Biochemist: The target is a bacterial glutaredoxin, with the sequence: MINNNSAIIVYSTSWCGPCASAKRLLKEKGFSFDEVDIEENGMTREDLYEKTGGRTVPQIVVDGKTIGGYNNLLELESDGMLIV

The starting nanobody, numbered sequentially along its chain, is: QVQLQESGGGLVQAGGSLRLSCAASGRTFIYYDMGWFRQAPGKEREFVAAIYLGGGSTKYVDSVKGRFTISRDNSKNTVYLEMNSLKPEDTAVYYCGAMSPDKINVYRPKEYDYWGQGTQVTVSS

In silico complex, binder last:
């Protein structure tokens, strides 16, 4: 369950469509989140893997646990787990 | 702001064990990668261990692999360093640090935004 007290980090790139979709969904639902652009920070896909357990963007981390990418966020939304 | 406070240090004989704790207050520590460093008198602060926020991946300096274990309990905003098979060369002040999610290099002290005050570990032969 993700609520308005959850600490949310989205690892992304500026050119990534699913990243934009994930951020839009979170914003439209009223969640606050921090964004880390991996290219702007010089973060390789191996660095991302060490931090999150995934090598692709987006990686969405909620309360210190990686939930995955956009499709994983969509599943939580469809299950009623995104509660503001 | 995050405030970090280490505890669990002390005097122990070689071969013994200690468990260090680092409690975070303020902003939740689940937002940060966490590291343990140590500093002996007259030496530079040395990387010991780190644990990443998202996947729980860990890193260790070679001299402590197999003897030290870093772990985190997100529900208690606490990171631990379990130290077994302690040696006199492990004697140092141990510091915990918190590194923001946009930072990369867990080995580099300059990458850490917040530090605790340290806890002394002394291992007698």
């Amino acid at each position: 369950m993700i609520n308005n007290n959850s600490a949310i980090i989205v690892y992304s790139t500026s050119w990534c469509g699913p990243c934009a979709s994930a951020k839009r969904l979170l914003k439209e639902k009223g969640f606050s989140f921090d964004e880390v652009d991996i290219e702007e920070n010089g973060m390789t896909r191996e660095d991302l893997y060490e931090k999150t357990g995934g090598r692709t963007v987006p990686q969405i981390v909620v309360d210190g646990k990686t939930i995955g990418g956009y499709n994983n966020l969509l599943e939580l939304e469809s299950d009623g787990m995104l509660i503001v | 702001q995050v405030q970090l406070q280490e505890s669990g240090g002390g005097l122990v004989q070689a071969g013994g064990s200690l468990r260090l704790s680092c409690a975070a207050s303020g902003r939740t520590f689940i937002y940060y990668d966490m590291g343990w460093f140590r500093q002996a008198p007259g030496k530079e602060r040395e990387f010991v261990a780190a644990i990443y926020l998202g996947g729980g991946s860990t890193k260790y300096v070679d001299s402590v692999k197999g003897r030290f274990t870093i772990s985190r309990d997100n529900s208690k905003n606490t990171v631990y360093l379990e130290m077994n098979s302690l040696k006199p060369e492990d004697t140092a002040v141990y510091y915990c640090g918190a590194m923001s999610p946009d930072k990369i290099n867990v080995y580099r002290p300059k990458e850490y935004d917040y530090w605790g005050q340290g806890t002394q570990v002394t291992v007698s032969s």

Structural biologist: All structures and binding outcomes here are computed estimates, and none has been measured.

Biochemist: The binder's Ile30, in CDR1, rests against the target's Asp63. Does Ile30Ser help, hurt or do neither?

Structural biologist: It is predicted to help, and becomes the incumbent. Serine keeps the contact, and a polar group may suit that charged loop residue better than a hydrocarbon does.

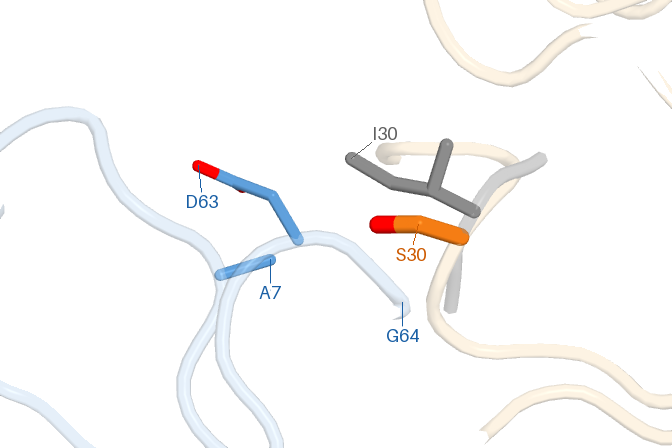
Ile30Ser near target Ala7, Asp63 and Gly64, with the old side chain gray, the new one orange and target residues blue. Only one of the repeated predictions is pictured each time, with dashes for its possible hydrogen bonds; the text follows the consensus of the predictions, so the two can differ.

Biochemist: Tyr31, also in CDR1, lies against target Ala7, Ile9 and Asp34, and hydrogen-bonds to that aspartate. Does Tyr31Phe bind more poorly than the incumbent?

Structural biologist: No, predicted binding is comparable, so tyrosine stays. Phenylalanine touches the same residues without the hydrogen bond, which suggests the hydroxyl adds little.

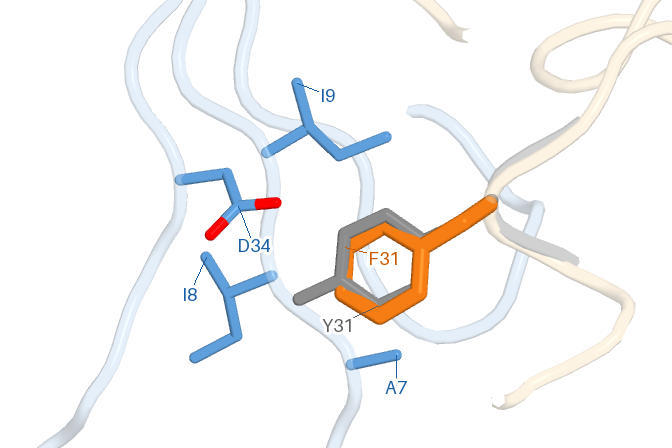
Tyr31Phe beside target Ala7, Ile9 and Asp34.

Biochemist: What happens to binding with Tyr31Leu/Asn105Asp? That replaces the same tyrosine and a CDR3 residue with no stable target contact.

Structural biologist: Predicted binding stays level, and neither is kept. Leucine reaches target Ala7 and Ile9 but not Asp34, and Asp105 finds no lasting partner. The aromatic ring seems dispensable.

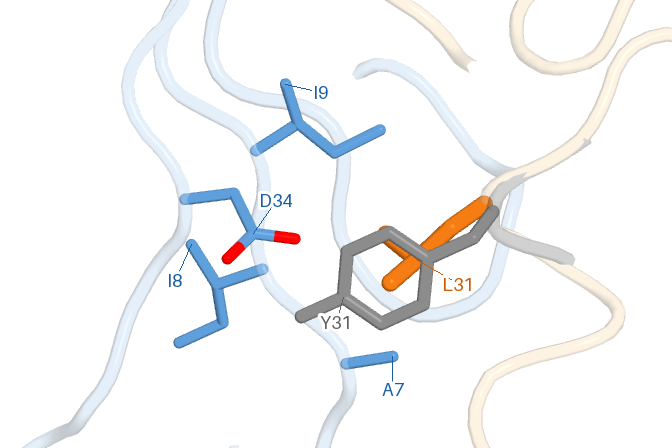
Tyr31Leu beside target Ala7, Ile9 and Asp34.

Biochemist: Tyr52 in CDR2 leans on the target's helical Glu50 and Lys51. Pro101 in CDR3 touches target Ile9 and makes backbone hydrogen bonds to Tyr11 and Lys51. What does Tyr52Asp/Pro101Met do to affinity?

Structural biologist: Predicted affinity falls sharply, and no reliable binding arrangement emerges. Aspartate puts negative charge near target Glu50, while methionine removes proline's backbone constraint. Either could be responsible.

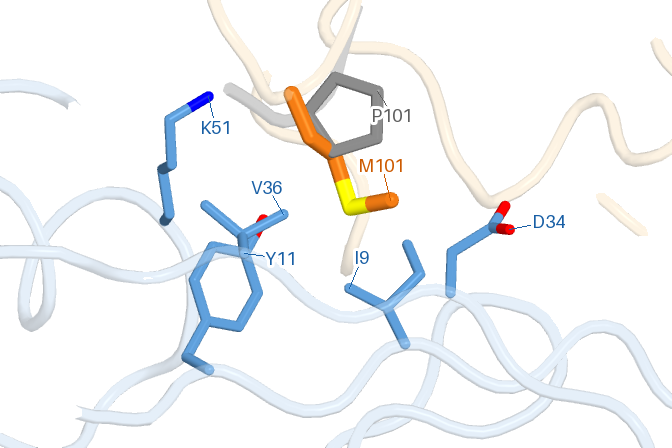
Pro101Met laid onto the earlier design's pose, near target Ile9, Tyr11, Val36 and Lys51.

Biochemist: Ser57 in CDR2 hydrogen-bonds to target Glu50. Is complex formation favored or disfavored by Ser57Arg?

Structural biologist: Neither, by prediction, so serine stays. Arginine forms a salt bridge with Glu50 and touches target Tyr49, but the binder's Arg27 loses its bridge to target Asp34. The gain and loss may cancel.

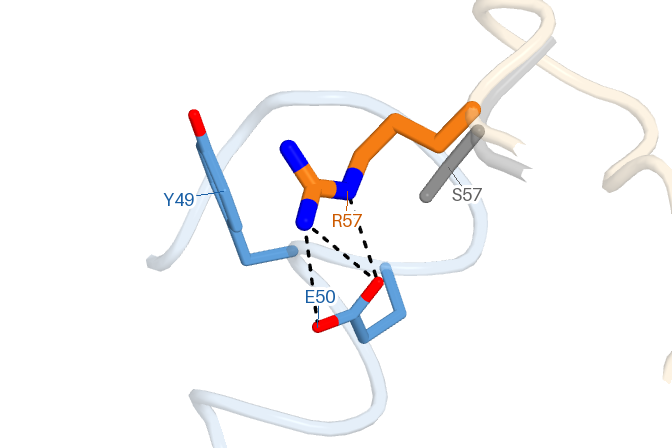
Ser57Arg beside target Tyr49 and Glu50.

Biochemist: Is Tyr31Lys tolerated without loss of affinity, given the tyrosine's contacts with target Ala7, Ile9 and Asp34?

Structural biologist: Yes, predicted affinity even improves, making this the incumbent. Lysine keeps those contacts and forms a salt bridge with Asp34, while the binder's Arg27 loses its own. Phenylalanine and leucine brought no gain, so the likely advantage is a positive tip on a chain that can still cover the nonpolar residues.

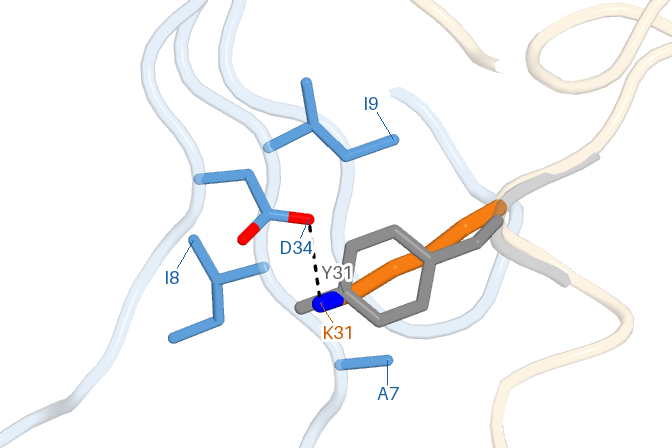
Tyr31Lys beside target Ala7, Ile9 and Asp34.

Biochemist: Leu53 in CDR2 sits against Ile9 and Val61 on the target's strands, and the backbone of Lys103 in CDR3 hydrogen-bonds to target Lys51. How do you rate Leu53Asp/Lys103Trp?

Structural biologist: It hurts predicted binding badly, leaving no dependable model of the complex. A carboxylate on that hydrophobic patch is probably costly, but the bulky tryptophan could also contribute.

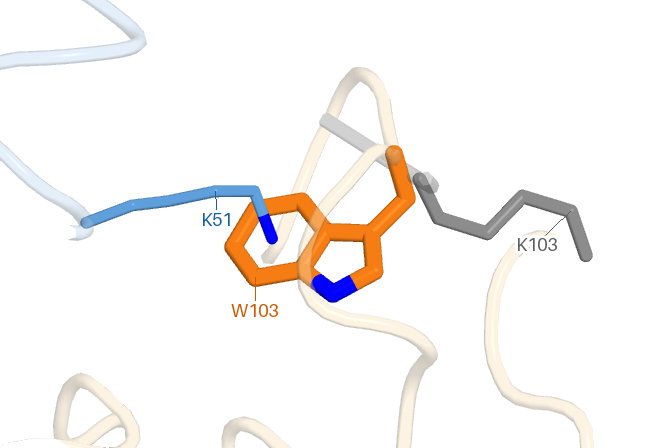
Lys103Trp laid onto the earlier design's pose, beside target Lys51.

Biochemist: Tyr52 contacts target Glu50 and Lys51, while Gly54 in CDR2 makes backbone hydrogen bonds with target Lys51 and Thr66. Would a colleague be justified in expecting weaker binding from Tyr52Phe/Gly54Asp?

Structural biologist: Yes, predicted binding is far weaker. Phenylalanine keeps the tyrosine's contacts, but Asp54 instead makes a backbone bond with target Gly64 and touches Lys65, and the binder's Leu53 leaves target Ile9. I suspect aspartate displaces the loop, though the substitutions are not separated.

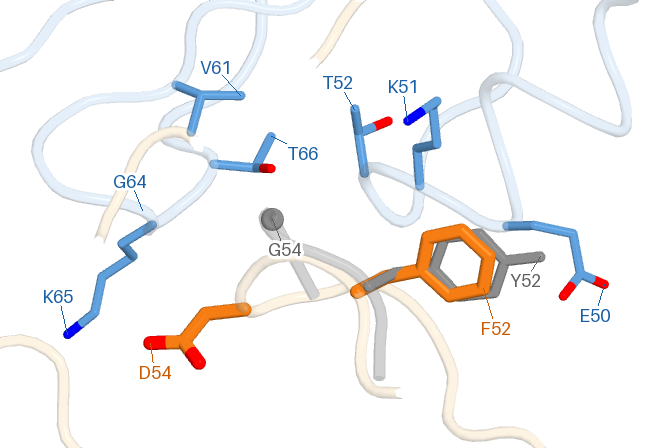
Tyr52Phe/Gly54Asp among target Glu50, Lys51, Gly64, Lys65 and Thr66.

Biochemist: What happens to binding when Leu53Pro replaces the leucine covering target Ile9 and Val61?

Structural biologist: It is expected to deteriorate greatly. Proline only grazes target Lys51 and Gly64. In CDR3, Pro101 loses its bond to target Tyr11, and Asp102 leaves target Val36. Proline's short, rigid ring probably distorts CDR2 and unsettles the wider interface.

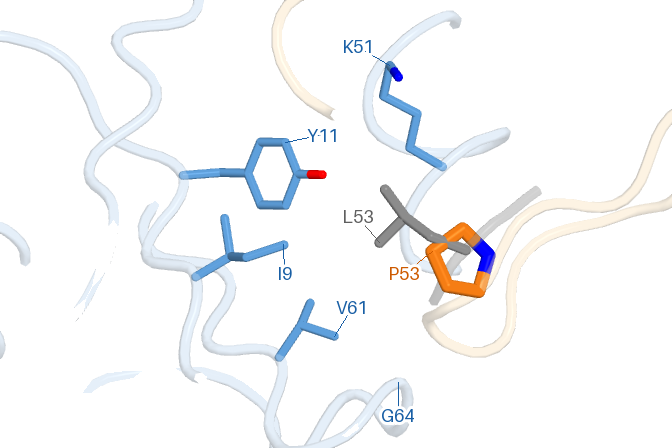
Leu53Pro near target Ile9, Lys51, Val61 and Gly64.

Biochemist: And affinity with Leu53Phe/Asp102Glu? The leucine contacts target Ile9 and Val61, and the aspartate contacts Val36.

Structural biologist: Computed affinity falls. Both new residues keep those contacts, with Phe53 adding target Tyr11 and Lys51, and Glu102 adding Asn41. However, the binder's Gly54 loses its bond to target Thr66. The ring may crowd the loop, though glutamate could share the blame. More contact need not mean a better fit.

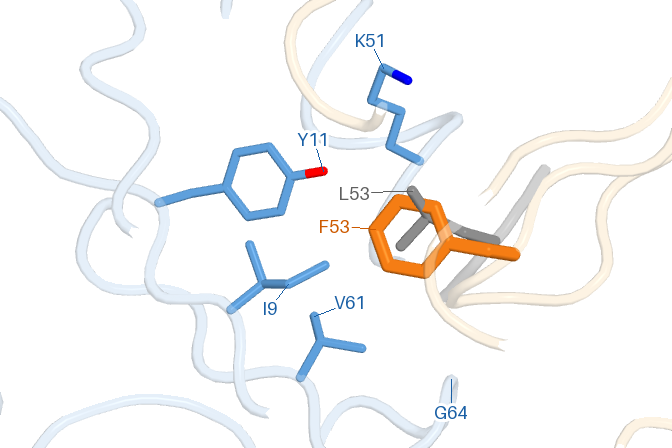
Leu53Phe near target Ile9, Tyr11, Lys51 and Val61.

Biochemist: Gly55 in CDR2 shares a backbone hydrogen bond with target Lys51. Does Gly55Asp favor or disfavor the complex?

Structural biologist: It is strongly disfavored in the prediction. Aspartate loses that bond and rests on target Gly53. The binder's Tyr52 gains a hydrogen bond to Glu50, but Leu53, Gly54 and Ser57 lose their links to target Ile9, Thr66 and Glu50, respectively. Negative charge may be unwelcome near the backbone carbonyls at the end of the target's helix.

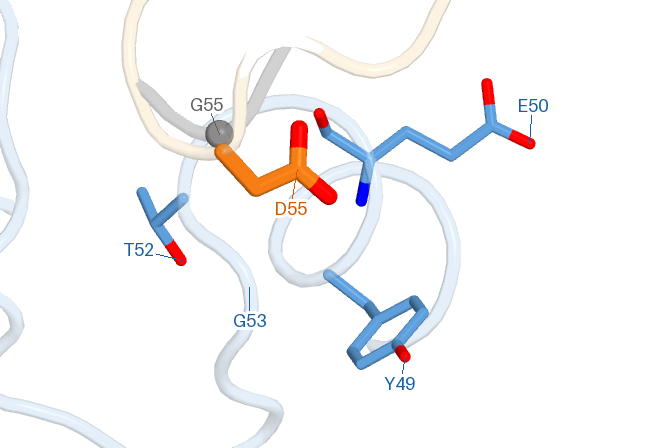
Gly55Asp beside target Glu50, Thr52 and Gly53.

Biochemist: Is Tyr52Ser tolerated, in place of the ring lying on target Glu50 and Lys51?

Structural biologist: No, much of the predicted affinity is lost. Serine makes no persistent contact. The binder's Thr28 gains contact with target Ala7, but Gly54 and Ser57 lose their bonds to target Thr66 and Glu50. Tyrosine's bulk probably helps seat all of CDR2.

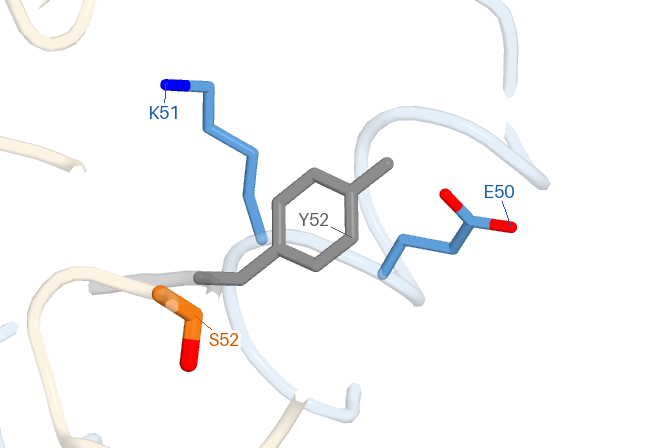
Tyr52Ser beside target Glu50 and Lys51.

Biochemist: Asp102 in CDR3 touches target Val36. Is Asp102Thr helpful, harmful or neutral?

Structural biologist: Neutral in the prediction, so aspartate stays. Threonine touches both Val36 and Asn41 on the target, while the binder's Pro101 loses its bond to target Lys51. The negative charge appears unnecessary.

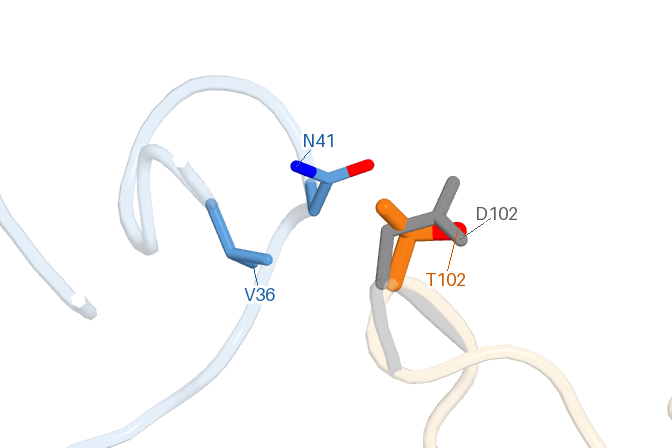
Asp102Thr beside target Val36 and Asn41.

Biochemist: Ser30 touches target Asp63, and Gly54's backbone bonds to target Lys51 and Thr66. Does Ser30Arg/Gly54Ala bind more poorly than the incumbent?

Structural biologist: No, it is predicted to bind more strongly, and becomes the incumbent. Arg30 touches Asp63 without a salt bridge, and Ala54 trades the glycine's bonds for contact with target Val61. The binder's Leu53 moves from target Ile9 and Val61 to Gly64, and Pro101 loses its bond to target Tyr11. Arginine's charge or alanine's methyl group might outweigh these losses, but neither can be credited alone.

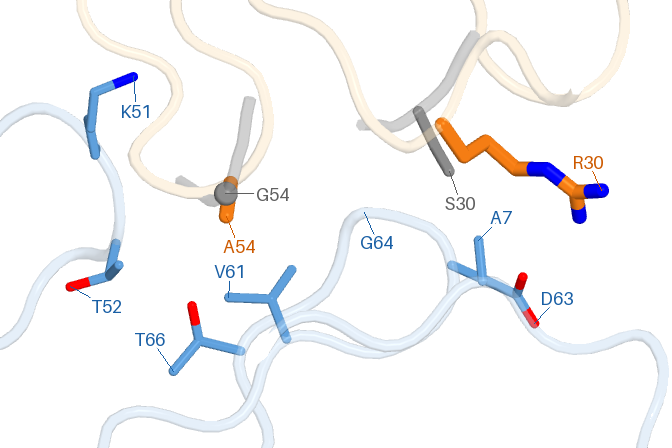
Ser30Arg/Gly54Ala near target Lys51, Val61, Asp63 and Thr66.

Biochemist: On this background, Gly55 still bonds to the backbone of target Lys51. What happens to binding with Gly55Ser?

Structural biologist: It probably stays level, by prediction, and glycine remains. Serine keeps the bond, adds one to the backbone of target Glu50 and touches Thr52. The binder's Arg27 also bonds to the backbone of target Asn5. Why these bring no gain is unclear, but a small neutral residue seems to fit where aspartate did not.

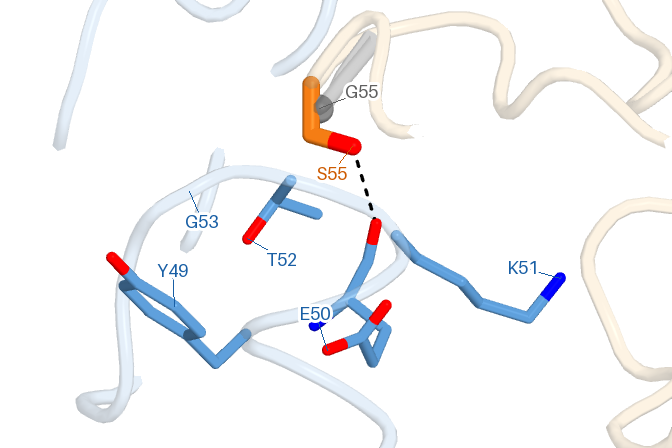
Gly55Ser beside target Glu50, Lys51 and Thr52.

Biochemist: Ser57 still hydrogen-bonds to target Glu50. What does Ser57Arg do to affinity in this incumbent?

Structural biologist: Modelled affinity holds steady, so serine stays. Arginine lies against target Tyr49 and Glu50, this time without a salt bridge, and the binder's Gly55 loses its bond to target Lys51. The longer side chain seems to offer no net benefit on either background.

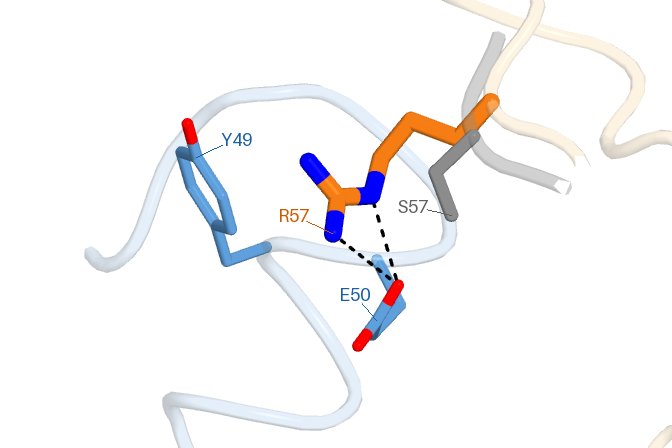
Ser57Arg beside target Tyr49 and Glu50.

Biochemist: Pro101 touches target Ile9, and its backbone bonds to target Lys51. Is complex formation favored or disfavored by Pro101Leu?

Structural biologist: It is predicted to be heavily disfavored. Leucine keeps both interactions and reaches target Val36, which the binder's Asp102 then leaves. The contacts hardly explain so large a drop. Proline may hold CDR3 in shape, which would also fit the variant containing methionine here.

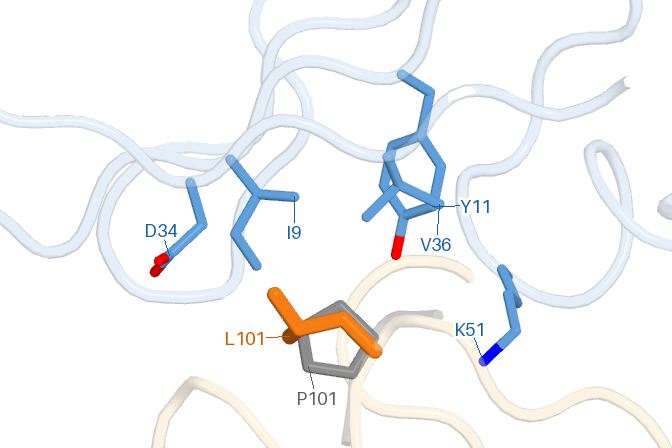
Pro101Leu near target Ile9, Val36 and Lys51.

Biochemist: With Asp102 still against target Val36, does this incumbent tolerate Asp102Thr?

Structural biologist: Yes, with predicted affinity unchanged, so it is not adopted. Threonine again touches target Val36 and Asn41, and the added contact appears to be worth little.

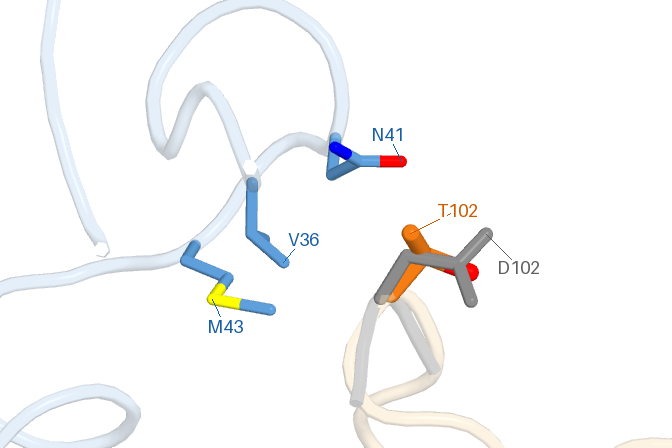
Asp102Thr near target Val36, Asn41 and Met43.

Biochemist: Lys59 in CDR2 forms a salt bridge with target Glu50. How do you rate Lys59Asn?

Structural biologist: It hurts predicted binding, so lysine stays. Asparagine has no stable contact with the target, probably because it lacks both the reach and the charge to engage Glu50.

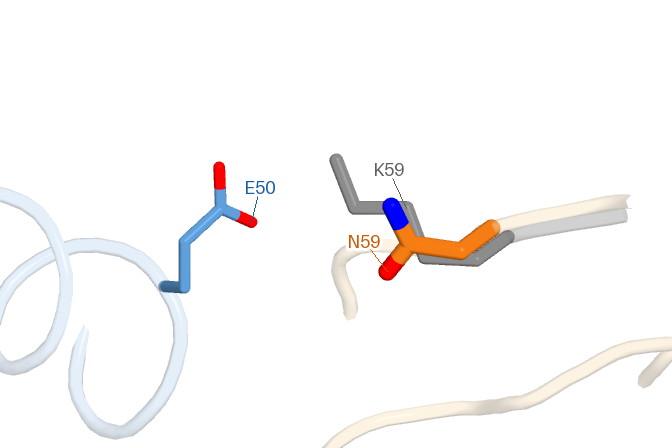
Lys59Asn near target Glu50.

Biochemist: Which design comes out best overall?

Structural biologist: The one carrying Ile30Arg/Tyr31Lys/Gly54Ala relative to the start. It is predicted to bind far better than the starting nanobody, and its interface is modelled with confidence.

Its sequence is: QVQLQESGGGLVQAGGSLRLSCAASGRTFRKYDMGWFRQAPGKEREFVAAIYLAGGSTKYVDSVKGRFTISRDNSKNTVYLEMNSLKPEDTAVYYCGAMSPDKINVYRPKEYDYWGQGTQVTVSS

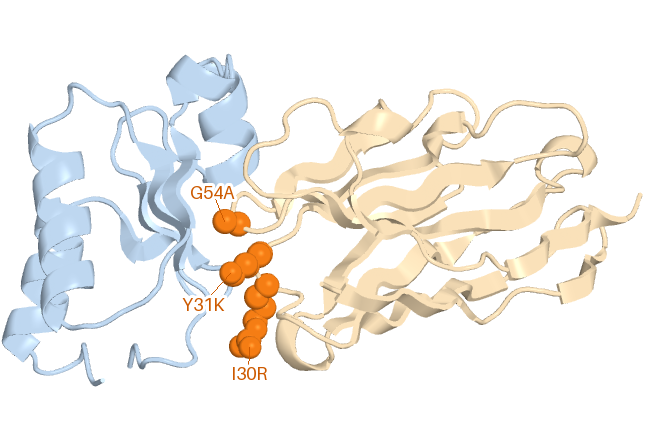
The whole final complex, with the target pale blue, the binder pale orange and side chains that differ from the start as orange spheres.

Biochemist: What does this target want from a binder?

Structural biologist: The predictions favor a firm hold on the target's Glu50 and Lys51. The binder's Tyr52 lies across both, Lys59 and Ser57 engage Glu50, and Asp33 forms a salt bridge with Lys51, which also bonds to the backbones of Gly55, Pro101 and Lys103. Binder Ile104 covers target Gly42, Met43 and Asp47, although neither it nor Asp33 is varied here.

In CDR1, they favor a lysine at 31 that spans target Ala7 and Ile9 to reach Asp34, and a polar or basic residue at 30 beside target Asp63. In CDR2, they favor leucine at 53 and small, uncharged residues at 54 and 55, with alanine at 54 supported only together with Arg30. Proline is preferred at 101, while 57 and 102 allow some latitude.

They argue against shrinking Tyr52, putting proline at 53, replacing Pro101 or removing the charge at 59. Every variant with aspartate at any of binder positions 52 to 55 fares far worse in prediction, although only Gly55Asp isolates that effect. Throughout, well-placed charge and preserved loop shape seem to matter more than extra contacts.